The target is an anti-sigma factor antagonist from Desulfovibrio: MFDLQAELYNKIIILRLTGDILLADVVEFNQQMKNHIAAPDIAQVVVDLSRAGRMDNAGLGVLVSTSTKLQGRGRRLILLCPAPHVAQLLKDAEVEGFFPTYESEEELKGYIPDAAE

The starting binder is a nanobody, numbered sequentially along its chain: QVQLQESGGGLVQAGGSLRLSCTTSGFTSSLRIPSWFRQAPGEEREFVGAIDVEEGGTYYADSVKGRFTISRDNAKNTFYLQMNSLKTEDTAVYYCAALYYDERRGEYSDYWGQGTQVTVSS

Structure prediction before any mutation:
Amino acid sequence: MFDLQAELYNKIIILRLTGDILLADVVEFNQQMKNHIAAPDIAQVVVDLSRAGRMDNAGLGVLVSTSTKLQGRGRRLILLCPAPHVAQLLKDAEVEGFFPTYESEEELKGYIPDAAE
Amino acid sequence: QVQLQESGGGLVQAGGSLRLSCTTSGFTSSLRIPSWFRQAPGEEREFVGAIDVEEGGTYYADSVKGRFTISRDNAKNTFYLQMNSLKTEDTAVYYCAALYYDERRGEYSDYWGQGTQVTVSS
């Protein structure tokens, strides 16, 4: 079971993942990711993995699929703070370079355009 | 276009049995993770069980293990949920679902049925 909380900052959406993404979760995970990336006027999508639980190859497949959908639309899927087990999964599947990755929310905030003033 | 449709819902007494069917059409040979979910009023949709498309692998929520069985009949493009020893807590709308993987695009698509009501009376 997982939870995905969306936070919108101008044209950037941050999706905060908690809980597990295993075989039982991937149909719903794909549905929720699809729904969030369909939101109008979104230039960048960030998935916060700092509190992600277990993730298997099926869950990773949804992330890759989501990134492919965004790249076809001239957008990017960015990963924030992958937990060590998720980072290892990305490395083992040789997709680590597929995702722009930030190690902290402070680093990411330097990337996200803040509201002037 | 993939379409999924549930059937077999209804009213059943506690301790009874019921079998749900999910008939699939469209690009059904490419479907992955045939799954059942349920949603009781005022609650979030919860996982019931799924089949790994690599045959024989089945997965169940703890609340239904030992009572529910998922099976698939590829010749009929149908997968099933056999529900035994039903409890009032099993009352919900049951949904079938699956992923479709488009190998040419490298993309998943999720498909859901419309839902069928199961009501377990005491």

All structures and binding effects here are computed, not measured.

Problem: Binder I33, in CDR1, rests against target L23, V26 and V27, while Y101, in CDR3, has no steady partner. How do I33T and Y101F alter recognition of the target?

Solution: Predicted recognition worsens greatly, and no reliable binding pose emerges. Threonine's hydroxyl probably suits this hydrophobic patch poorly, though Y101F may contribute.

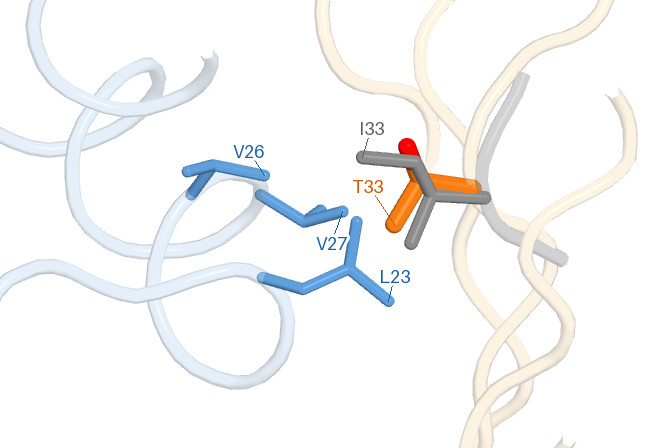
I33T overlaid on the starting pose (old side chain gray, new orange), with target L23, V26 and V27 in blue. Only one of the repeated predictions is pictured each time, with dashes for its possible hydrogen bonds; the discussion ignores those that don't recur across predictions.

Problem: In CDR3, A97 grazes target V27 and G106 grazes target S65 and T68. What verdict would you give A97V with G106S?

Solution: Unfavourable; predicted binding goes down and the pose is uncertain. Both swaps enlarge small residues, but such faint contacts do not explain the loss.

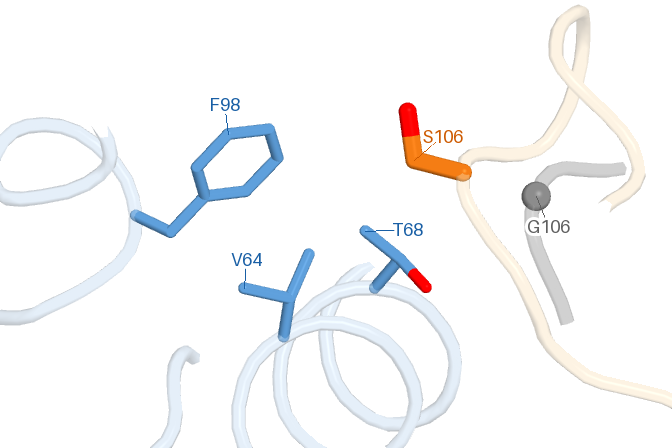
G106S near target V64, T68 and F98.

Problem: I33V shortens the binder side chain facing target L23, V26 and V27, and G106P stiffens CDR3 beside target S65 and T68. Can this variant out-bind the incumbent, still the starting design?

Solution: No, it is predicted to fall far short, with no dependable pose. Packing and loop shape may both shift, but neither swap can be blamed alone.

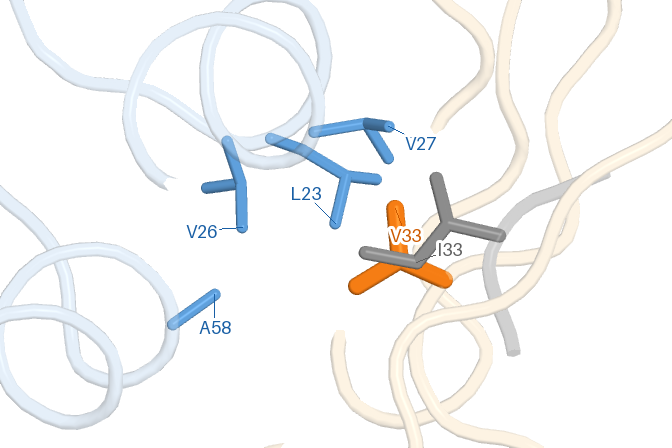
I33V near target L23, V26 and V27.

Problem: In CDR3, D110 forms a salt bridge to target K34, a hydrogen bond to N30 and a contact with Q31, while G106 skims target S65 and T68. How do G106Q and D110L alter recognition?

Solution: Modelled recognition worsens sharply, leaving the pose unresolved. Leucine can form neither of aspartate's polar bonds, a plausible cost, although the swaps are not separated.

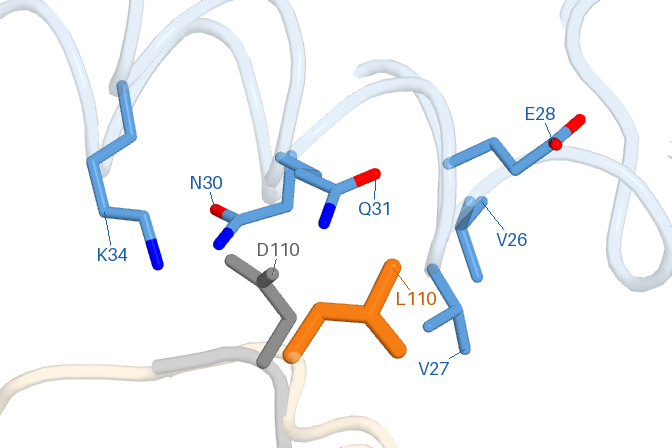
D110L overlaid on the starting pose, near target N30, Q31 and K34.

Problem: Y108, in CDR3, lies against target G61, V62 and S65, with backbone hydrogen bonds to S65 and K69. Binder S109 brushes target N30. What is your verdict on Y108Q with S109L?

Solution: Unfavourable; predicted binding drops steeply and no clear pose forms. Glutamine may fail to cover the helix surface as a broad ring does, and leucine offers target N30 no polar partner.

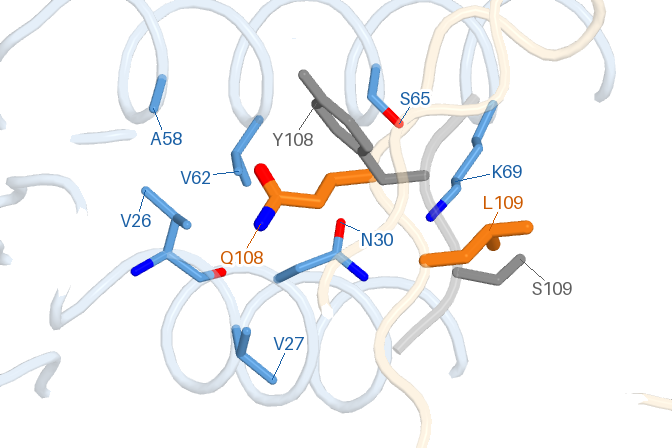
Y108Q and S109L overlaid on the starting pose, near target N30, V62 and S65.

Problem: Binder G106 only skims target S65 and T68, as binder S109 does target N30. Can the variant with G106P and S109N out-bind the incumbent?

Solution: Yes, it is predicted to, and it becomes the incumbent. P106 grazes target T68, and N109 grazes target N30 and K69. Elsewhere, binder F37 loses its packing against target V27, and binder L99 against target V26. These contacts do not explain the gain; the swaps may together favour a suitable CDR3 shape.

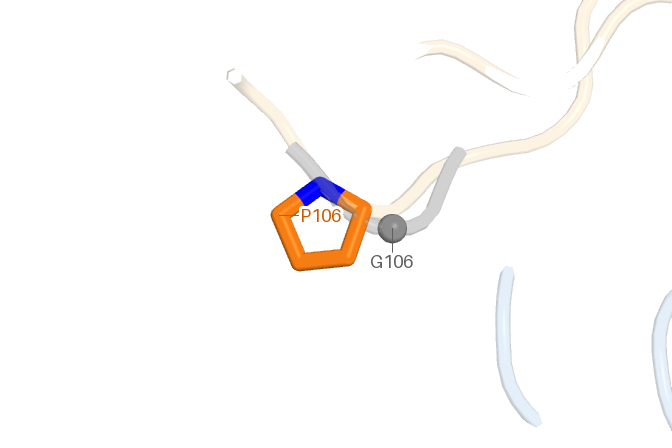
G106P, with no target residue close enough to draw.

Problem: L31, in CDR1, has no steady target contact, while binder Y108 covers target G61, V62 and S65. How do L31I and Y108F alter the new incumbent's recognition of the target?

Solution: Predicted recognition is far worse, without a trustworthy pose. Phenylalanine keeps the ring and could keep the backbone bonds, so the cause is unclear. The missing hydroxyl or a reshaped CDR1 could matter.

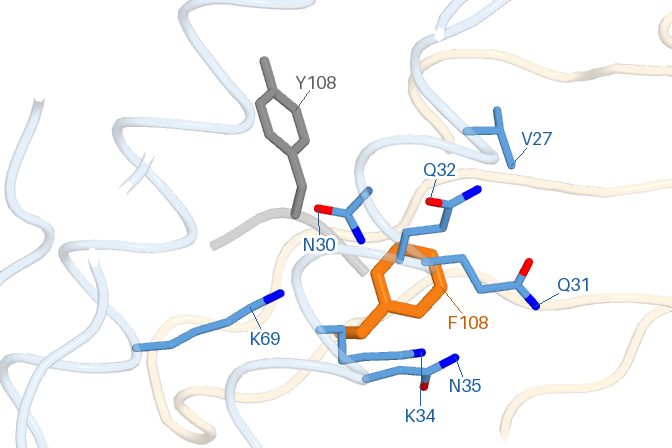
Y108F overlaid on the incumbent's pose, with target N30, K34 and K69.

Problem: D52, in CDR2, touches target L23 in the incumbent, and E107, in CDR3, leans on target T68 and K69. What verdict would you give D52N with E107D?

Solution: Unfavourable; computed binding falls a long way and the binder cannot be placed reliably. One swap removes a charge and the other shortens a side chain. Either may upset the fit, however conservative it looks.

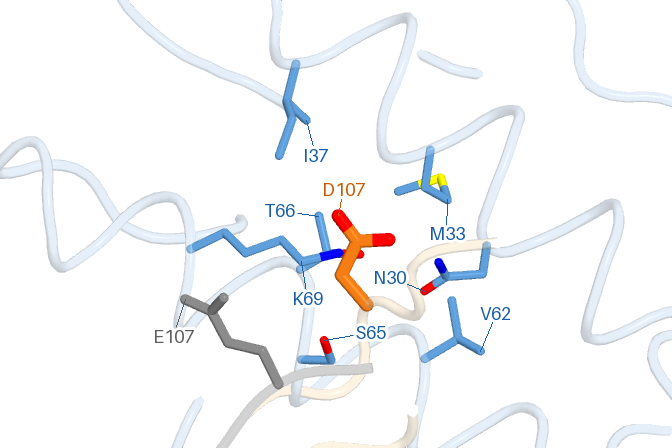
E107D overlaid on the incumbent's pose, near target S65, T66 and K69.

Problem: Binder Y108 sits on target G61, V62 and S65, and binder D110 bonds to target N30, K34 and the backbone of Q31. Can Y108W with D110Q out-bind the incumbent?

Solution: No, predicted binding falls far short, with no settled pose. Tryptophan may be too bulky for the tyrosine's site, and neutral glutamine cannot keep the salt bridge.

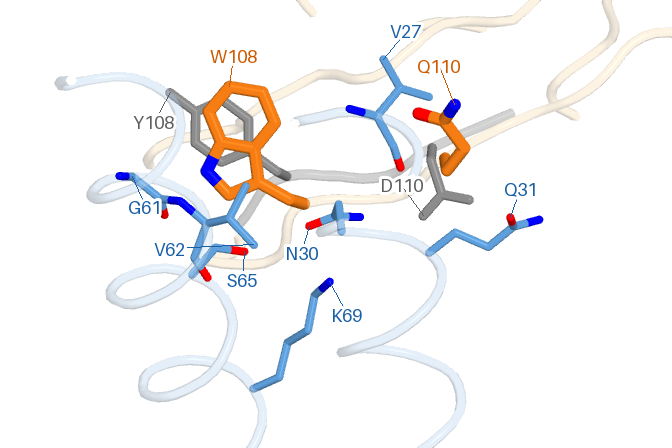
Y108W and D110Q overlaid on the incumbent's pose, near target N30, Q31, V62 and S65.

Problem: Binder I33 meets target L23, V26 and V27, and binder D52 shares that leucine. How do I33V and D52F alter recognition?

Solution: Recognition is predicted to worsen greatly, and the pose is in doubt. Phenylalanine might seem a natural partner for leucine, but its bulk or the lost charge may disturb CDR2. The part played by I33V cannot be separated.

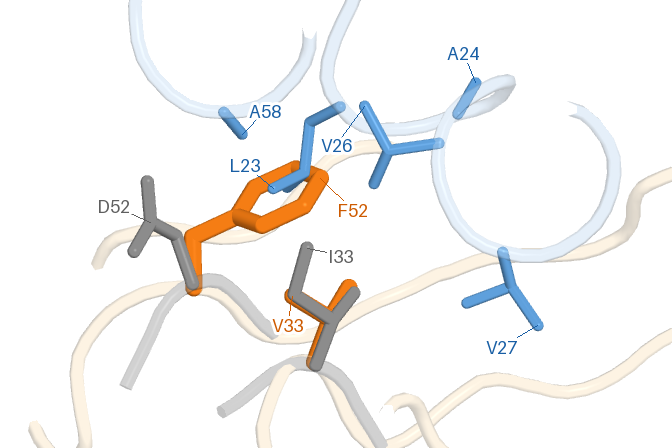
I33V and D52F overlaid on the incumbent's pose, near target L23, V26 and V27.

Problem: Binder I33 contacts target L23, V26 and V27, while binder P106 just reaches target T68. What is your verdict on I33V with P106Q?

Solution: Favourable; predicted binding goes up, and this variant, which retains N109, becomes the incumbent. V33 keeps isoleucine's partners, Q106 brushes target S65 and T68, and binder L99 regains target V26. Valine preserves the branched, nonpolar character that suits this patch, and releasing the proline may let CDR3 settle. Since I33V also appears in losing variants, its value seems to depend on its company.

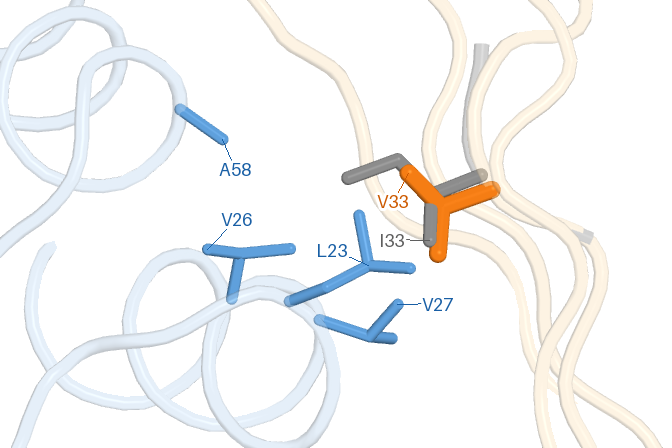
I33V beside target L23, V26, V27 and A58.

Problem: I51, in CDR2, scarcely meets target L23, whereas binder D110 bonds to target N30, Q31 and K34. Can I51Y with D110Y out-bind the new incumbent?

Solution: No, it is expected to bind far more weakly, and no firm pose emerges. Tyrosine at 110 gives up the charge that pairs with target K34, while a ring at 51 may crowd the nanobody's own fold.

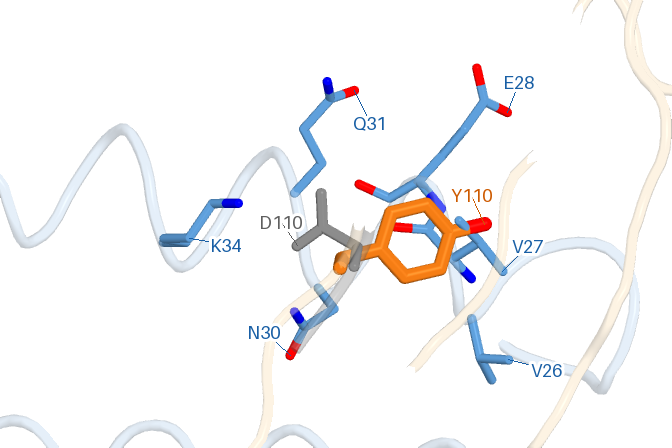
D110Y overlaid on the incumbent's pose, near target N30, Q31 and K34.

Problem: Y59, in CDR2, presses on target L23, and binder Y108 on target G61, V62 and S65. How do Y59M and Y108F alter recognition?

Solution: Computed recognition worsens sharply, with no convincing pose. Flexible methionine may cover the leucine less well than a flat ring, and losing the hydroxyl at 108 may add to the cost.

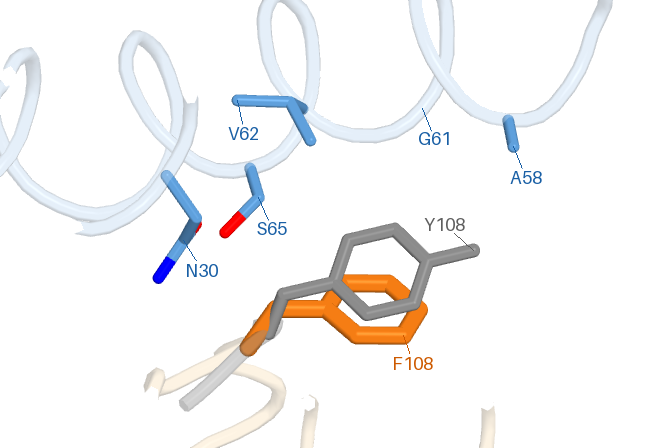
Y108F overlaid on the incumbent's pose, near target G61, V62 and S65.

Problem: Binder D52 adjoins target L23, and binder Y108 spans target G61, V62 and S65. What verdict would you give D52N with Y108F?

Solution: Unfavourable; predicted binding drops heavily and the pose is unreliable. Both swaps nearly preserve shape, which suggests that the charge or the hydroxyl matters, though neither is tested alone.

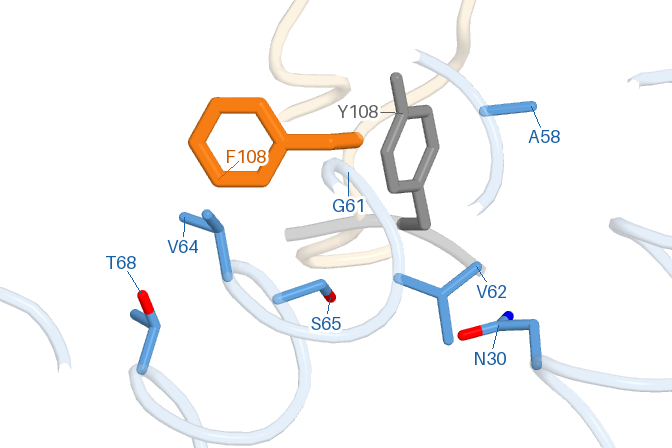
Y108F near target G61, V62 and S65.

Problem: S35, in CDR1, lightly touches target V27, and L99, in CDR3, nestles against target V26, V27 and N30. Can S35R with L99G out-bind the incumbent?

Solution: No, modelled binding falls far short, and the binder finds no definite seat. Glycine probably leaves a gap in the hydrophobic packing, while arginine may force a bulky charge in beside it.

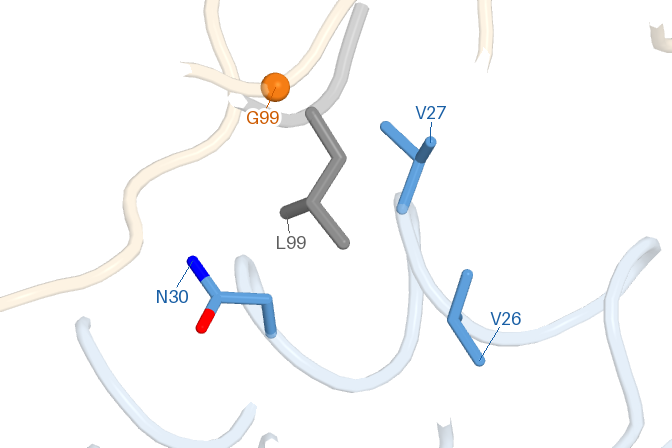
L99G overlaid on the incumbent's pose, near target V26, V27 and N30.

Problem: A50, in CDR2, grazes target L23, and binder Y108 rests on target G61, V62 and S65. How do A50K and Y108W alter recognition?

Solution: Predicted recognition is far worse, and the binder takes a different pose. K50 forms salt bridges with target D25 and E28 and a hydrogen bond to the backbone of A24, while binder W108 moves onto target L23. These new bonds apparently do not repay the loss of the original fit.

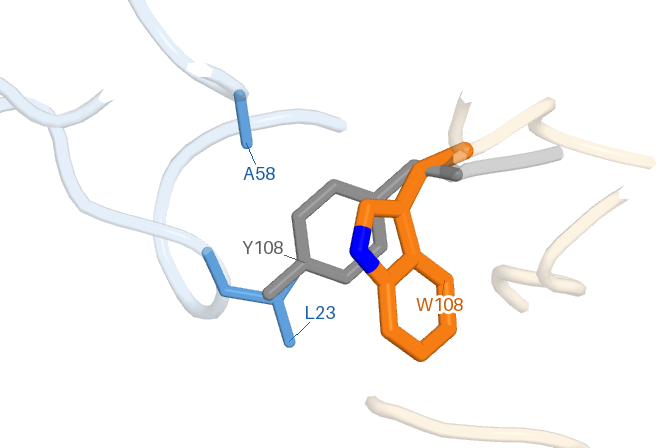
Y108W near target L23 and A58, with the incumbent overlaid on the variant's pose.

Problem: In CDR3, A97 makes slight contact with target V27, and R105 with target T68. What is your verdict on A97M with R105S?

Solution: Unfavourable; predicted binding goes far down, with no secure pose. The earlier loss with A97V also hints at little room here, but both variants carry a second swap.

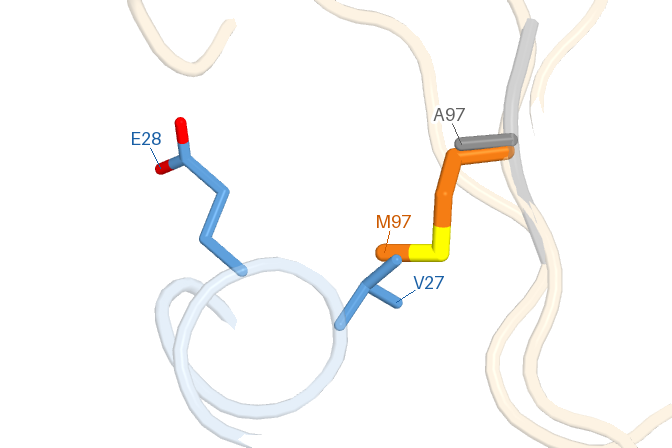
A97M overlaid on the incumbent's pose, near target V27 and E28.

The best design carries I33V, G106Q and S109N, and is predicted to bind far better than the start, with a confidently modelled interface: QVQLQESGGGLVQAGGSLRLSCTTSGFTSSLRVPSWFRQAPGEEREFVGAIDVEEGGTYYADSVKGRFTISRDNAKNTFYLQMNSLKTEDTAVYYCAALYYDERRQEYNDYWGQGTQVTVSS

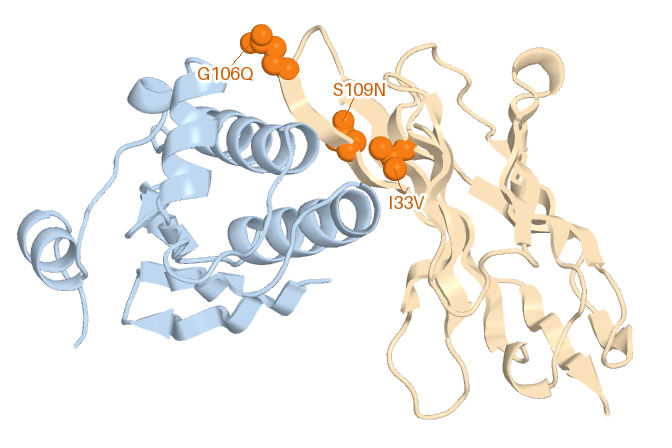
The final complex, with the target pale blue, the binder pale orange and the side chains that differ from the start as orange spheres.

The predictions favour a binder that covers target L23, V26 and V27 with nonpolar side chains, here V33 and L99, flanked by Y59 and D52 at target L23. The nanobody's framework also contributes: F47 meets target A24, F37 and W112 lie against target E28, and R45 pairs with that glutamate's charge. No variant tests these framework residues.

In CDR3, they favour aspartate at 110 for the polar bonds to target N30, Q31 and K34, tyrosine at 108 against target G61, V62 and S65, and glutamate at 107 along target T68 and K69. The lightly touching binder positions 106 and 109 offer room for change, depending on the combination.

Because every swap comes paired, the cautions are inferences. The predictions argue against a polar residue at binder position 33, removing the side chain at 99, losing the charge at 52 or 110, adding bulk at 35, 50, 51 or 97, and replacing Y108, even with another aromatic residue.